# Mutating a minibinder against a phage endoprotease

The target was a protein annotated as a phage endoprotease, from a bacterial source, and its sequence may represent a single domain. The site was mostly helical, with hydrophobic side chains bordered by charged ones and a neighbouring loop.

Target sequence: MTRDETINFLRREQQIDDMKAVMSTPEGRRFIWRQLGEAGVFRPSFVAGSPDTTSFNEGSRNCGLLLLAEIMSEAPENFLIMQKEAIENERRNKKETDRNIGRGDFDN

Starting minibinder, 82 residues: SIYIEAEFPLDDDGVPLPIPFDVDDEDLAEALSDLIAALEEAQETGVFSDEIRELAESLMEEYGGNPQARIAFNAYKLLARR

Computed backbone of the complex, before any changes:
Amino acid sequence: MTRDETINFLRREQQIDDMKAVMSTPEGRRFIWRQLGEAGVFRPSFVAGSPDTTSFNEGSRNCGLLLLAEIMSEAPENFLIMQKEAIENERRNKKETDRNIGRGDFDN
Amino acid sequence: SIYIEAEFPLDDDGVPLPIPFDVDDEDLAEALSDLIAALEEAQETGVFSDEIRELAESLMEEYGGNPQARIAFNAYKLLARR
Repeated sequence: MTRDETINFLRREQQIDDMKAVMSTPEGRRFIWRQLGEAGVFRPSFVAGSPDTTSFNEGSRNCGLLLLAEIMSEAPENFLIMQKEAIENERRNKKETDRNIGRGDFDN
Repeated sequence: SIYIEAEFPLDDDGVPLPIPFDVDDEDLAEALSDLIAALEEAQETGVFSDEIRELAESLMEEYGGNPQARIAFNAYKLLARR
């Protein structure tokens, strides 16, 4: 193995370890899920009548999908935990919103 | 490619479509939770039982049109391959 091949191998191994470390904590999983959402992974890119905005949104979403694909490649077990947590969090938020629509939050 | 392996839905230009996050389906949320719990146990024991395969296949049979279910199934396939 050449010196350059050894450096690239070690760099790749550290990148994998870093991804696993981020995905191993609830804080890291929530951060990554938010980044996927902000990149547009969970919603459409298309904006009617604006090809330039549509193209920009497609580029942003592609970056988010590359991150998601890396997570699936390196830590699929932690992806599943992240997905479950996101579903549970959104179900909790939906319940609280439905309750608030029927009442006021400022009542004692 | 990574997109094909994850079975990302694509538009006519080959661009990945959105992966909608729908929390209104309580049965889907429960099915995902059951599969994830079974996979966590299998990772600890090293034993991938027929029950796990049945959960994953049932998920695809009932929810195979749902992108979140498809991604979860792909994660199962990657883990079961070991």

All structures and binding outcomes described here were computed, not measured.

Initially, the binder's third helix set Ile71, Ala75, Leu78 and Leu79 against a patch containing target Met72, Pro76, Phe79 and Leu80. Its first helix reached target Leu80, Lys84 and Arg91, and its long N-terminal loop made further contacts. Each design was built from the best one so far, the working design, and compared with it.

## Alanine 75 to serine

Changing alanine 75 to serine lowered predicted affinity. The alanine had rested against target Met72 and Leu80, and the mutant could not be placed with confidence. A hydroxyl probably fitted poorly there, since burying one is costly without a hydrogen-bond partner.

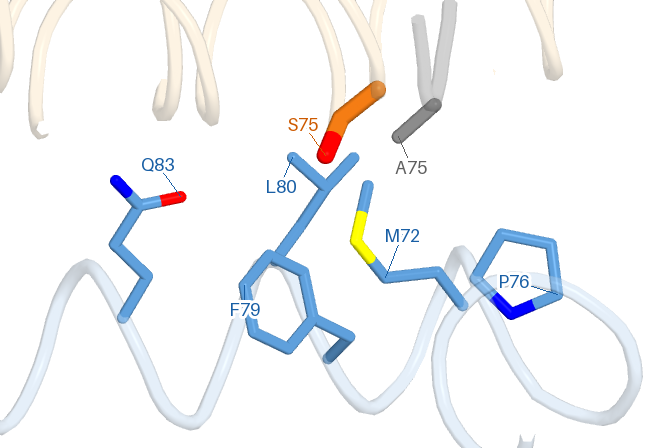
Alanine 75 (gray) to serine (orange), with target residues including Met72, Phe79 and Leu80 in blue. Only one of the repeated predictions is pictured each time, with dashes for its possible hydrogen bonds; the discussion ignores those that don't recur across predictions.

## Leucine 17 to isoleucine and leucine 32 to tyrosine

With leucine 17 changed to isoleucine and leucine 32 to tyrosine, the design was predicted to bind far more weakly. In the binder's loop, Leu17 had made a backbone hydrogen bond to target Arg61, while Leu32 on the first helix had grazed target Gln83 and Ile87. No reliable complex emerged, and neither mutation could be blamed individually.

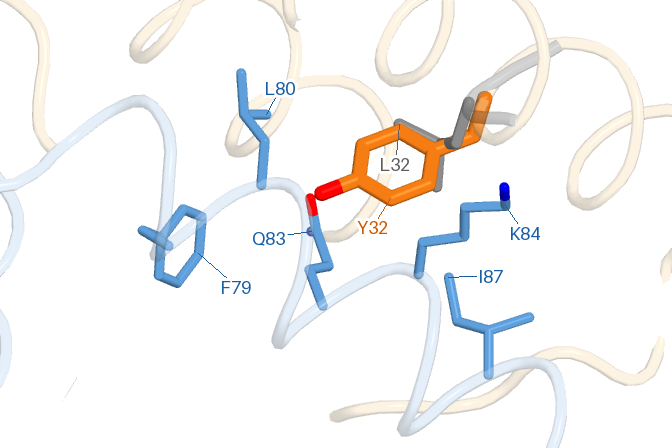
Leucine 32 to tyrosine, overlaid on the earlier pose near target Gln83 and Ile87.

## Alanine 75 to leucine

Mutating alanine 75 to leucine made binding much less likely, by the model, which found no dependable placement. Leucine matches the greasy character of target Met72 and Leu80, so the likely obstacle was size: space for a methyl group need not accommodate a longer, branched chain.

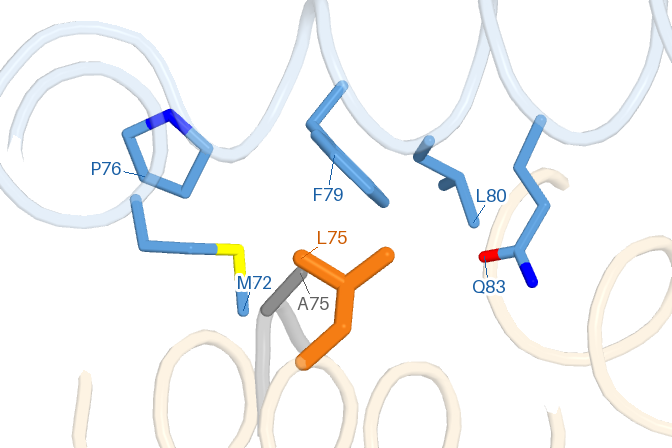
Alanine 75 to leucine, beside target Met72, Phe79 and Leu80.

## Glutamate 40 to phenylalanine

Glutamate 40 to phenylalanine gave a far lower predicted affinity. The glutamate, on the first helix, had only brushed target Ile81, and the mutant's position was uncertain. That faint contact does not explain so large a loss.

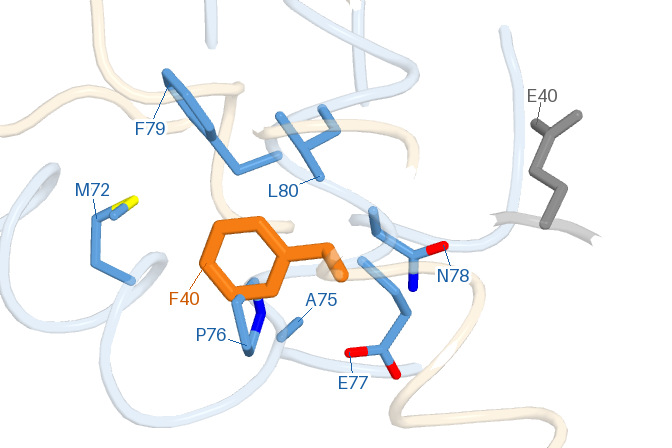
Glutamate 40 to phenylalanine, superimposed on the earlier pose near target Pro76, Glu77 and Leu80.

## Isoleucine 71 to alanine

The design carrying isoleucine 71 to alanine was predicted to bind more tightly and became the working design. Isoleucine had touched target Met72 and Phe79, whereas alanine kept only Phe79, and the binder shifted. Binder Ile36 now reached target Gln83, binder Leu39 met target Leu80, and binder Pro67 met target Phe42.

Meanwhile, the binder's Ile2, Tyr3 and Phe8 lost their respective contacts with target Ala69, Asn62 and Leu68. Trimming the side chain may have let the helices settle into a fit worth more than those loop contacts.

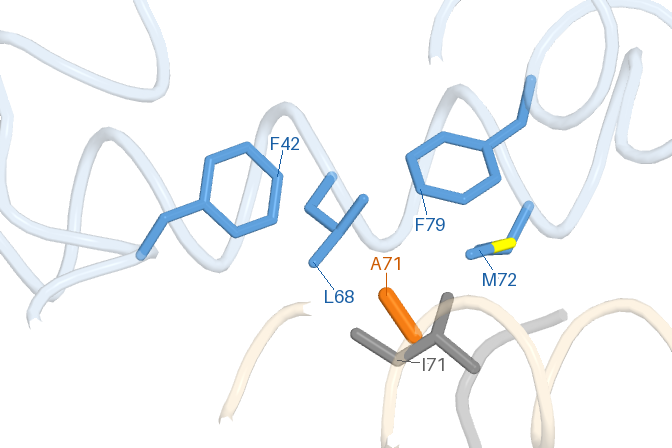
Isoleucine 71 to alanine, with target Phe42, Leu68, Met72 and Phe79.

## Leucine 32 to histidine

After leucine 32 was changed to histidine, predicted affinity fell steeply. In the working design, this leucine lay against target Ile87. The mutant had no trustworthy pose, but a polar ring was plausibly a poor partner for that hydrocarbon side chain.

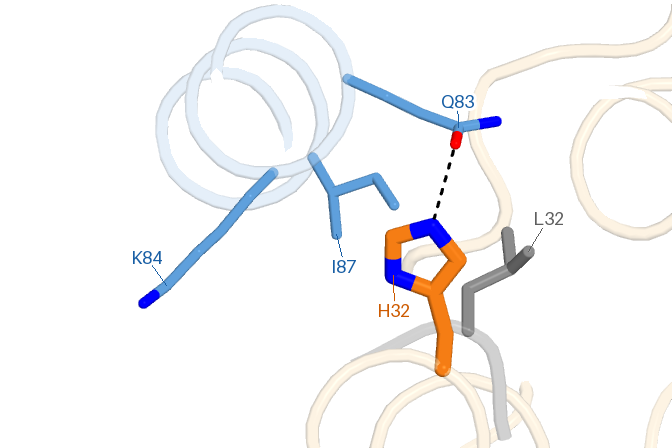
Leucine 32 to histidine, near target Gln83, Lys84 and Ile87.

## Glutamate 30 to arginine

Glutamate 30 to arginine left the design much less likely to bind, according to the model. The glutamate, on the first helix, had been just within reach of target Arg91. Arginine found no lasting contact and the binder moved, which suggests repulsion between the positive charges.

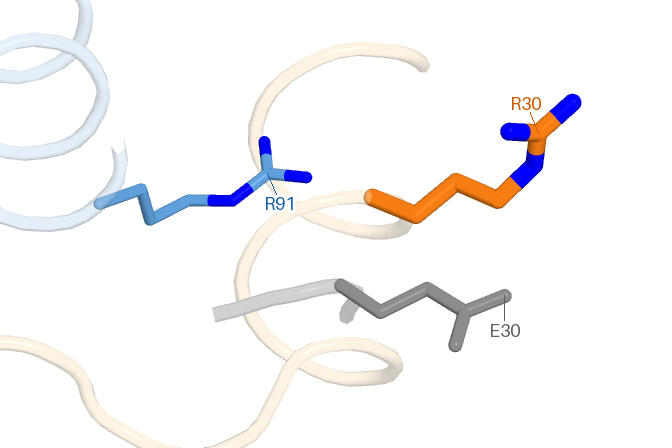
Glutamate 30 to arginine, with target Arg91.

## Alanine 6 to phenylalanine and alanine 72 to glutamine

Together, alanine 6 to phenylalanine and alanine 72 to glutamine greatly weakened predicted binding. Binder Ala6, in the loop, had lacked a stable partner, while Ala72 on the third helix had skimmed target Phe79 and Gln83. Glutamine may have crowded that surface, but with paired mutations and no reliable structure, the cause stayed open.

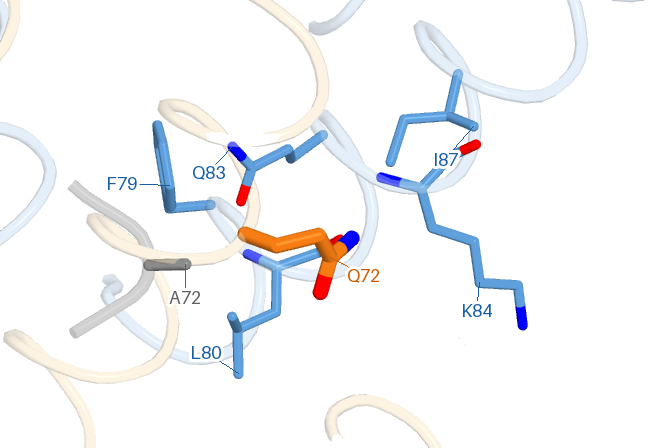
Alanine 72 to glutamine, laid over the earlier pose near target Phe79, Leu80 and Gln83.

## Glutamate 30 to aspartate

Changing glutamate 30 to aspartate raised predicted affinity, and the mutation was carried forward. A marginal contact with target Arg91 became a salt bridge, although binder Leu78 lost touch with target Pro76. Aspartate carries the same charge on a chain one carbon shorter, which apparently positioned it better. Set beside the arginine result, this suggests that both charge and reach mattered.

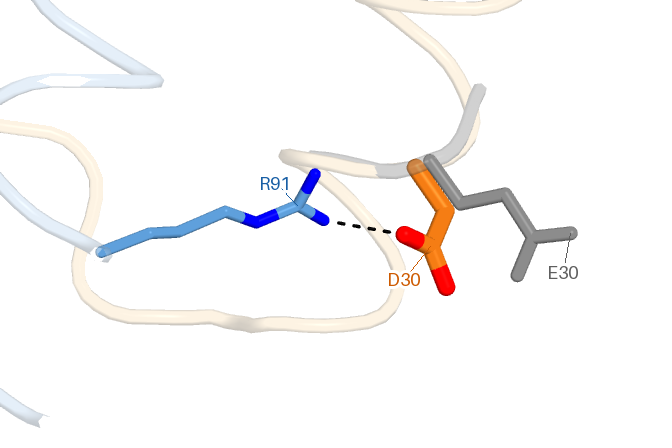
Glutamate 30 to aspartate, with target Arg91.

## Leucine 32 to alanine

With leucine 32 mutated to alanine, the design was predicted to bind much more weakly and could not be docked convincingly. Alanine is nonpolar too, but was probably too short to replace leucine against target Ile87.

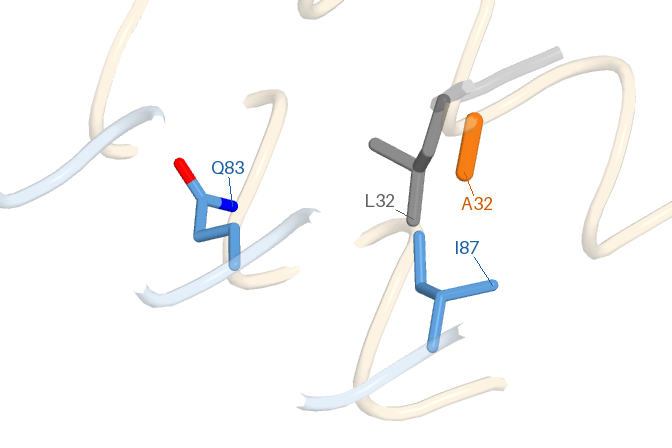
Leucine 32 to alanine, beside target Gln83 and Ile87.

## Isoleucine 36 to threonine

Isoleucine 36 to threonine sharply reduced predicted affinity. From the first helix, isoleucine had spanned target Leu80, Gln83 and Lys84. Threonine kept Leu80 and Lys84 but lost Gln83, the pose changed, and binder Glu40 stopped packing against target Lys84. Both side chains branch near the backbone, so the loss likely reflected threonine's smaller size and greater polarity.

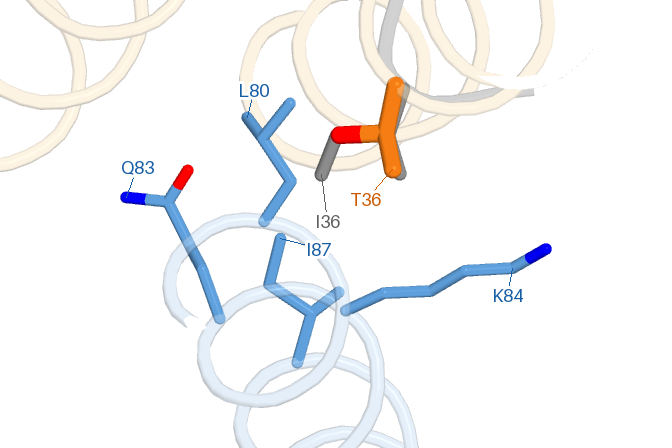
Isoleucine 36 to threonine, among target Leu80, Gln83, Lys84 and Ile87.

## Alanine 75 to phenylalanine

For alanine 75 to phenylalanine, the model judged binding far less likely and offered no firm arrangement. The ring presumably could not fit against target Met72 and Leu80. Serine, leucine and phenylalanine thus all pointed to a tight, nonpolar space.

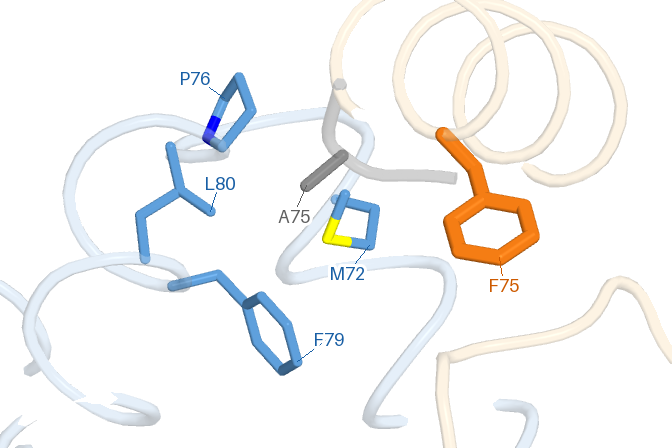
Alanine 75 to phenylalanine, with target Met72, Pro76, Phe79 and Leu80.

## Leucine 32 to glutamate

Mutating leucine 32 to glutamate produced a much lower predicted affinity, with the binder's placement unresolved. A charged group would be a poor substitute for leucine's hydrophobic contact with target Ile87. As with histidine and alanine, the result suggested a need for nonpolar bulk here.

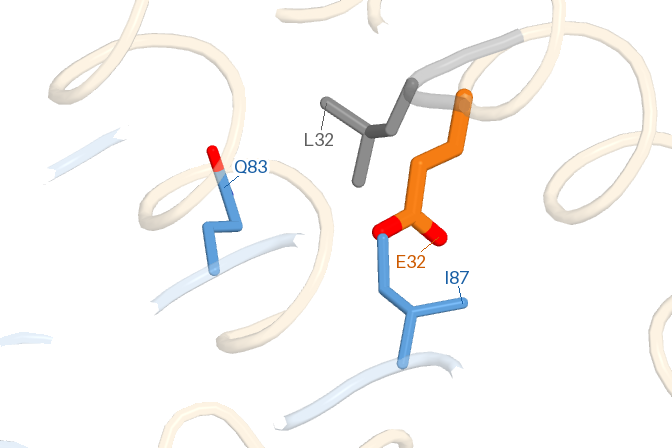
Leucine 32 to glutamate, overlaid on the earlier pose beside target Gln83 and Ile87.

## Phenylalanine 21 to tyrosine and glutamate 40 to arginine

The design combining phenylalanine 21 to tyrosine with glutamate 40 to arginine was predicted to bind far more weakly. By this stage, Phe21 in the binder's loop leaned on target Phe42, and binder Glu40 packed against target Lys84 and formed a salt bridge with it. Reversing that charge could have caused repulsion, but no clear pose emerged, and the tyrosine may also have contributed.

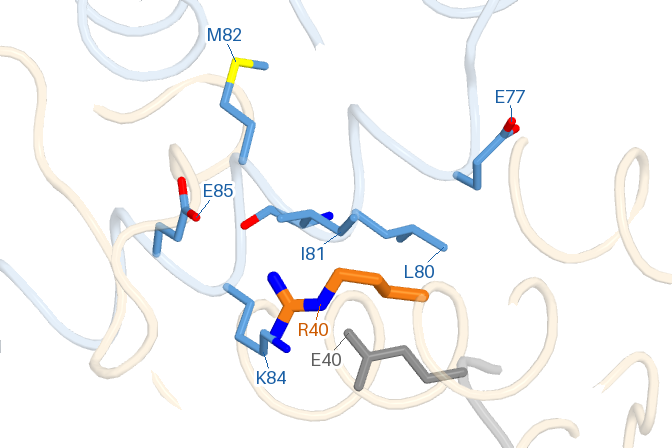
Glutamate 40 to arginine, superimposed on the earlier pose near target Leu80, Ile81 and Lys84.

## Proline 67 to methionine

Proline 67 to methionine left predicted affinity about the same, and the working design kept proline. The binder shifted, yet either residue met target Phe42 from the third helix. That aromatic ring seemed to accept nonpolar partners of different shapes.

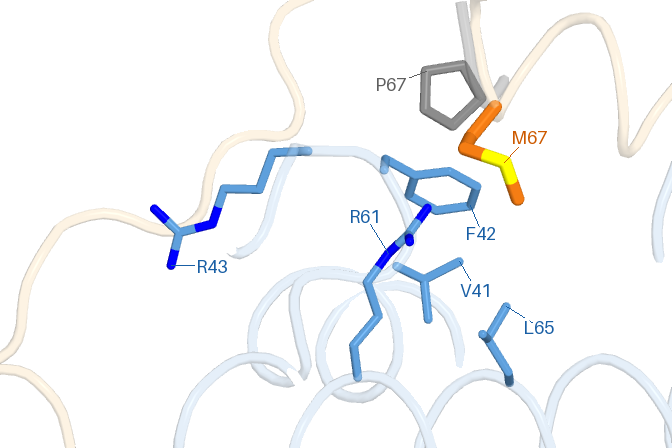
Proline 67 to methionine, near target Phe42, Arg61 and Leu65.

## Glutamine 68 to asparagine

Changing glutamine 68 to asparagine made little difference to predicted binding and was not retained. Both versions of this third-helix residue contacted target Phe42 and made a backbone hydrogen bond to target Gln83. In an altered pose, asparagine added a hydrogen bond to Gln83 but lost packing against target Trp33, so gain and loss may have cancelled.

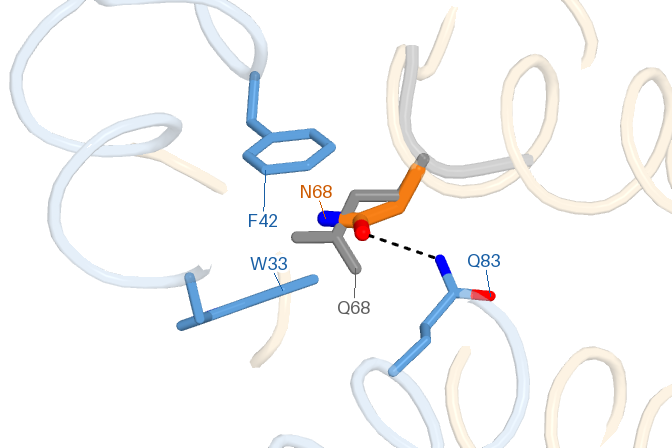
Glutamine 68 to asparagine, with target Trp33, Phe42 and Gln83.

## Isoleucine 19 to serine and serine 33 to leucine

With isoleucine 19 changed to serine and serine 33 to leucine, the binder was predicted to bind more tightly, and both mutations entered the working design. Loop position 19 gave up its contact with target Trp33. On the first helix, Ser33 had only grazed target Ile87 and Arg91, whereas leucine settled against target Lys84 and Ile87.

Binder Leu78 also regained target Pro76, while binder Glu40 lost its packing against target Lys84. Leucine suits both isoleucine and the hydrocarbon stem of lysine, making it a plausible source of the gain, but neither mutation was tested alone.

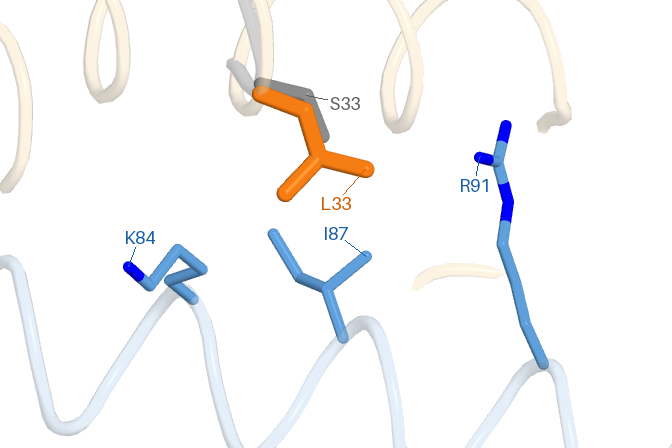
Serine 33 to leucine, beside target Lys84, Ile87 and Arg91.

## Proline 18 to valine and proline 67 to alanine

Pairing proline 18 to valine with proline 67 to alanine left binding about as likely, by the model, and neither was kept. Loop position 18 had no persistent target contact before or after. Alanine at 67 still touched target Phe42, consistent with the tolerance seen for methionine.

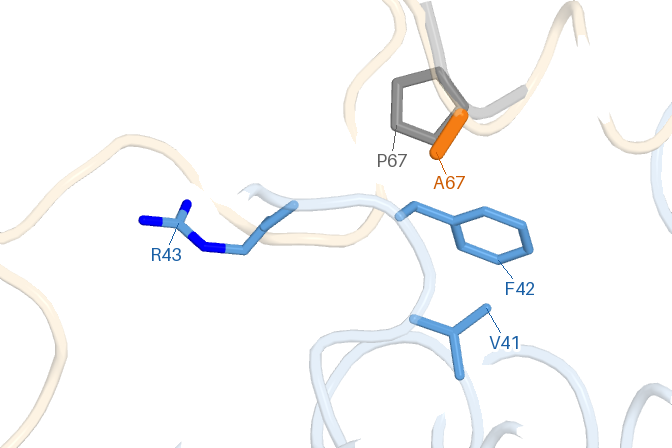
Proline 67 to alanine, with target Val41, Phe42 and Arg43.

## The final design

The best design carried isoleucine 19 to serine, glutamate 30 to aspartate, serine 33 to leucine and isoleucine 71 to alanine. It was predicted to bind far more tightly than the starting design, with a confidently modelled interface.

Final sequence: SIYIEAEFPLDDDGVPLPSPFDVDDEDLADALLDLIAALEEAQETGVFSDEIRELAESLMEEYGGNPQARAAFNAYKLLARR

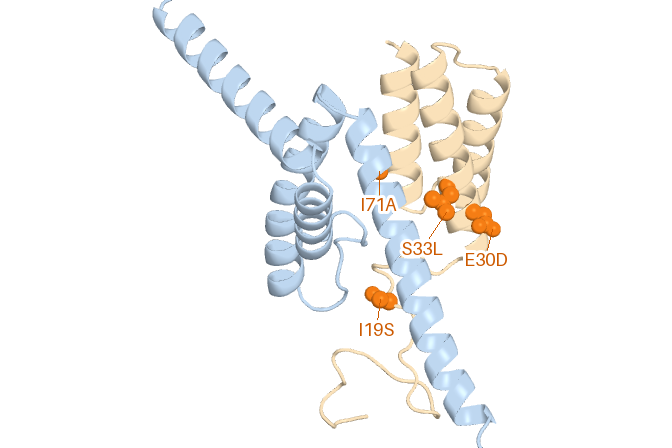
The final complex, with the target pale blue, the binder pale orange and the mutated side chains as orange spheres.

## What this target wants from a binder

The predictions favored an interface carried mainly by the binder's first and third helices. On the third, they preferred small nonpolar residues: Ala71 against target Phe79, and Ala75 against target Met72 and Leu80. Binder Leu78 and Leu79 covered target Pro76, though neither was varied. Near target Phe42 there was more freedom, with proline, methionine or alanine tolerated at binder position 67 and either amide at 68.

On the first helix, the predictions favored larger aliphatic side chains. These were Leu32 against target Ile87, Ile36 across target Leu80, Gln83 and Lys84, and possibly Leu33, which arrived alongside Ser19. Acidic residues complemented the basic border, with binder Glu26 and Asp30 pairing with target Arg91, and binder Glu40 with target Lys84.

The predictions argued against bulk or polarity at binder position 75, smaller or more polar residues at 32 and 36, positive charge at 30 and, less certainly, giving up the acid at 40.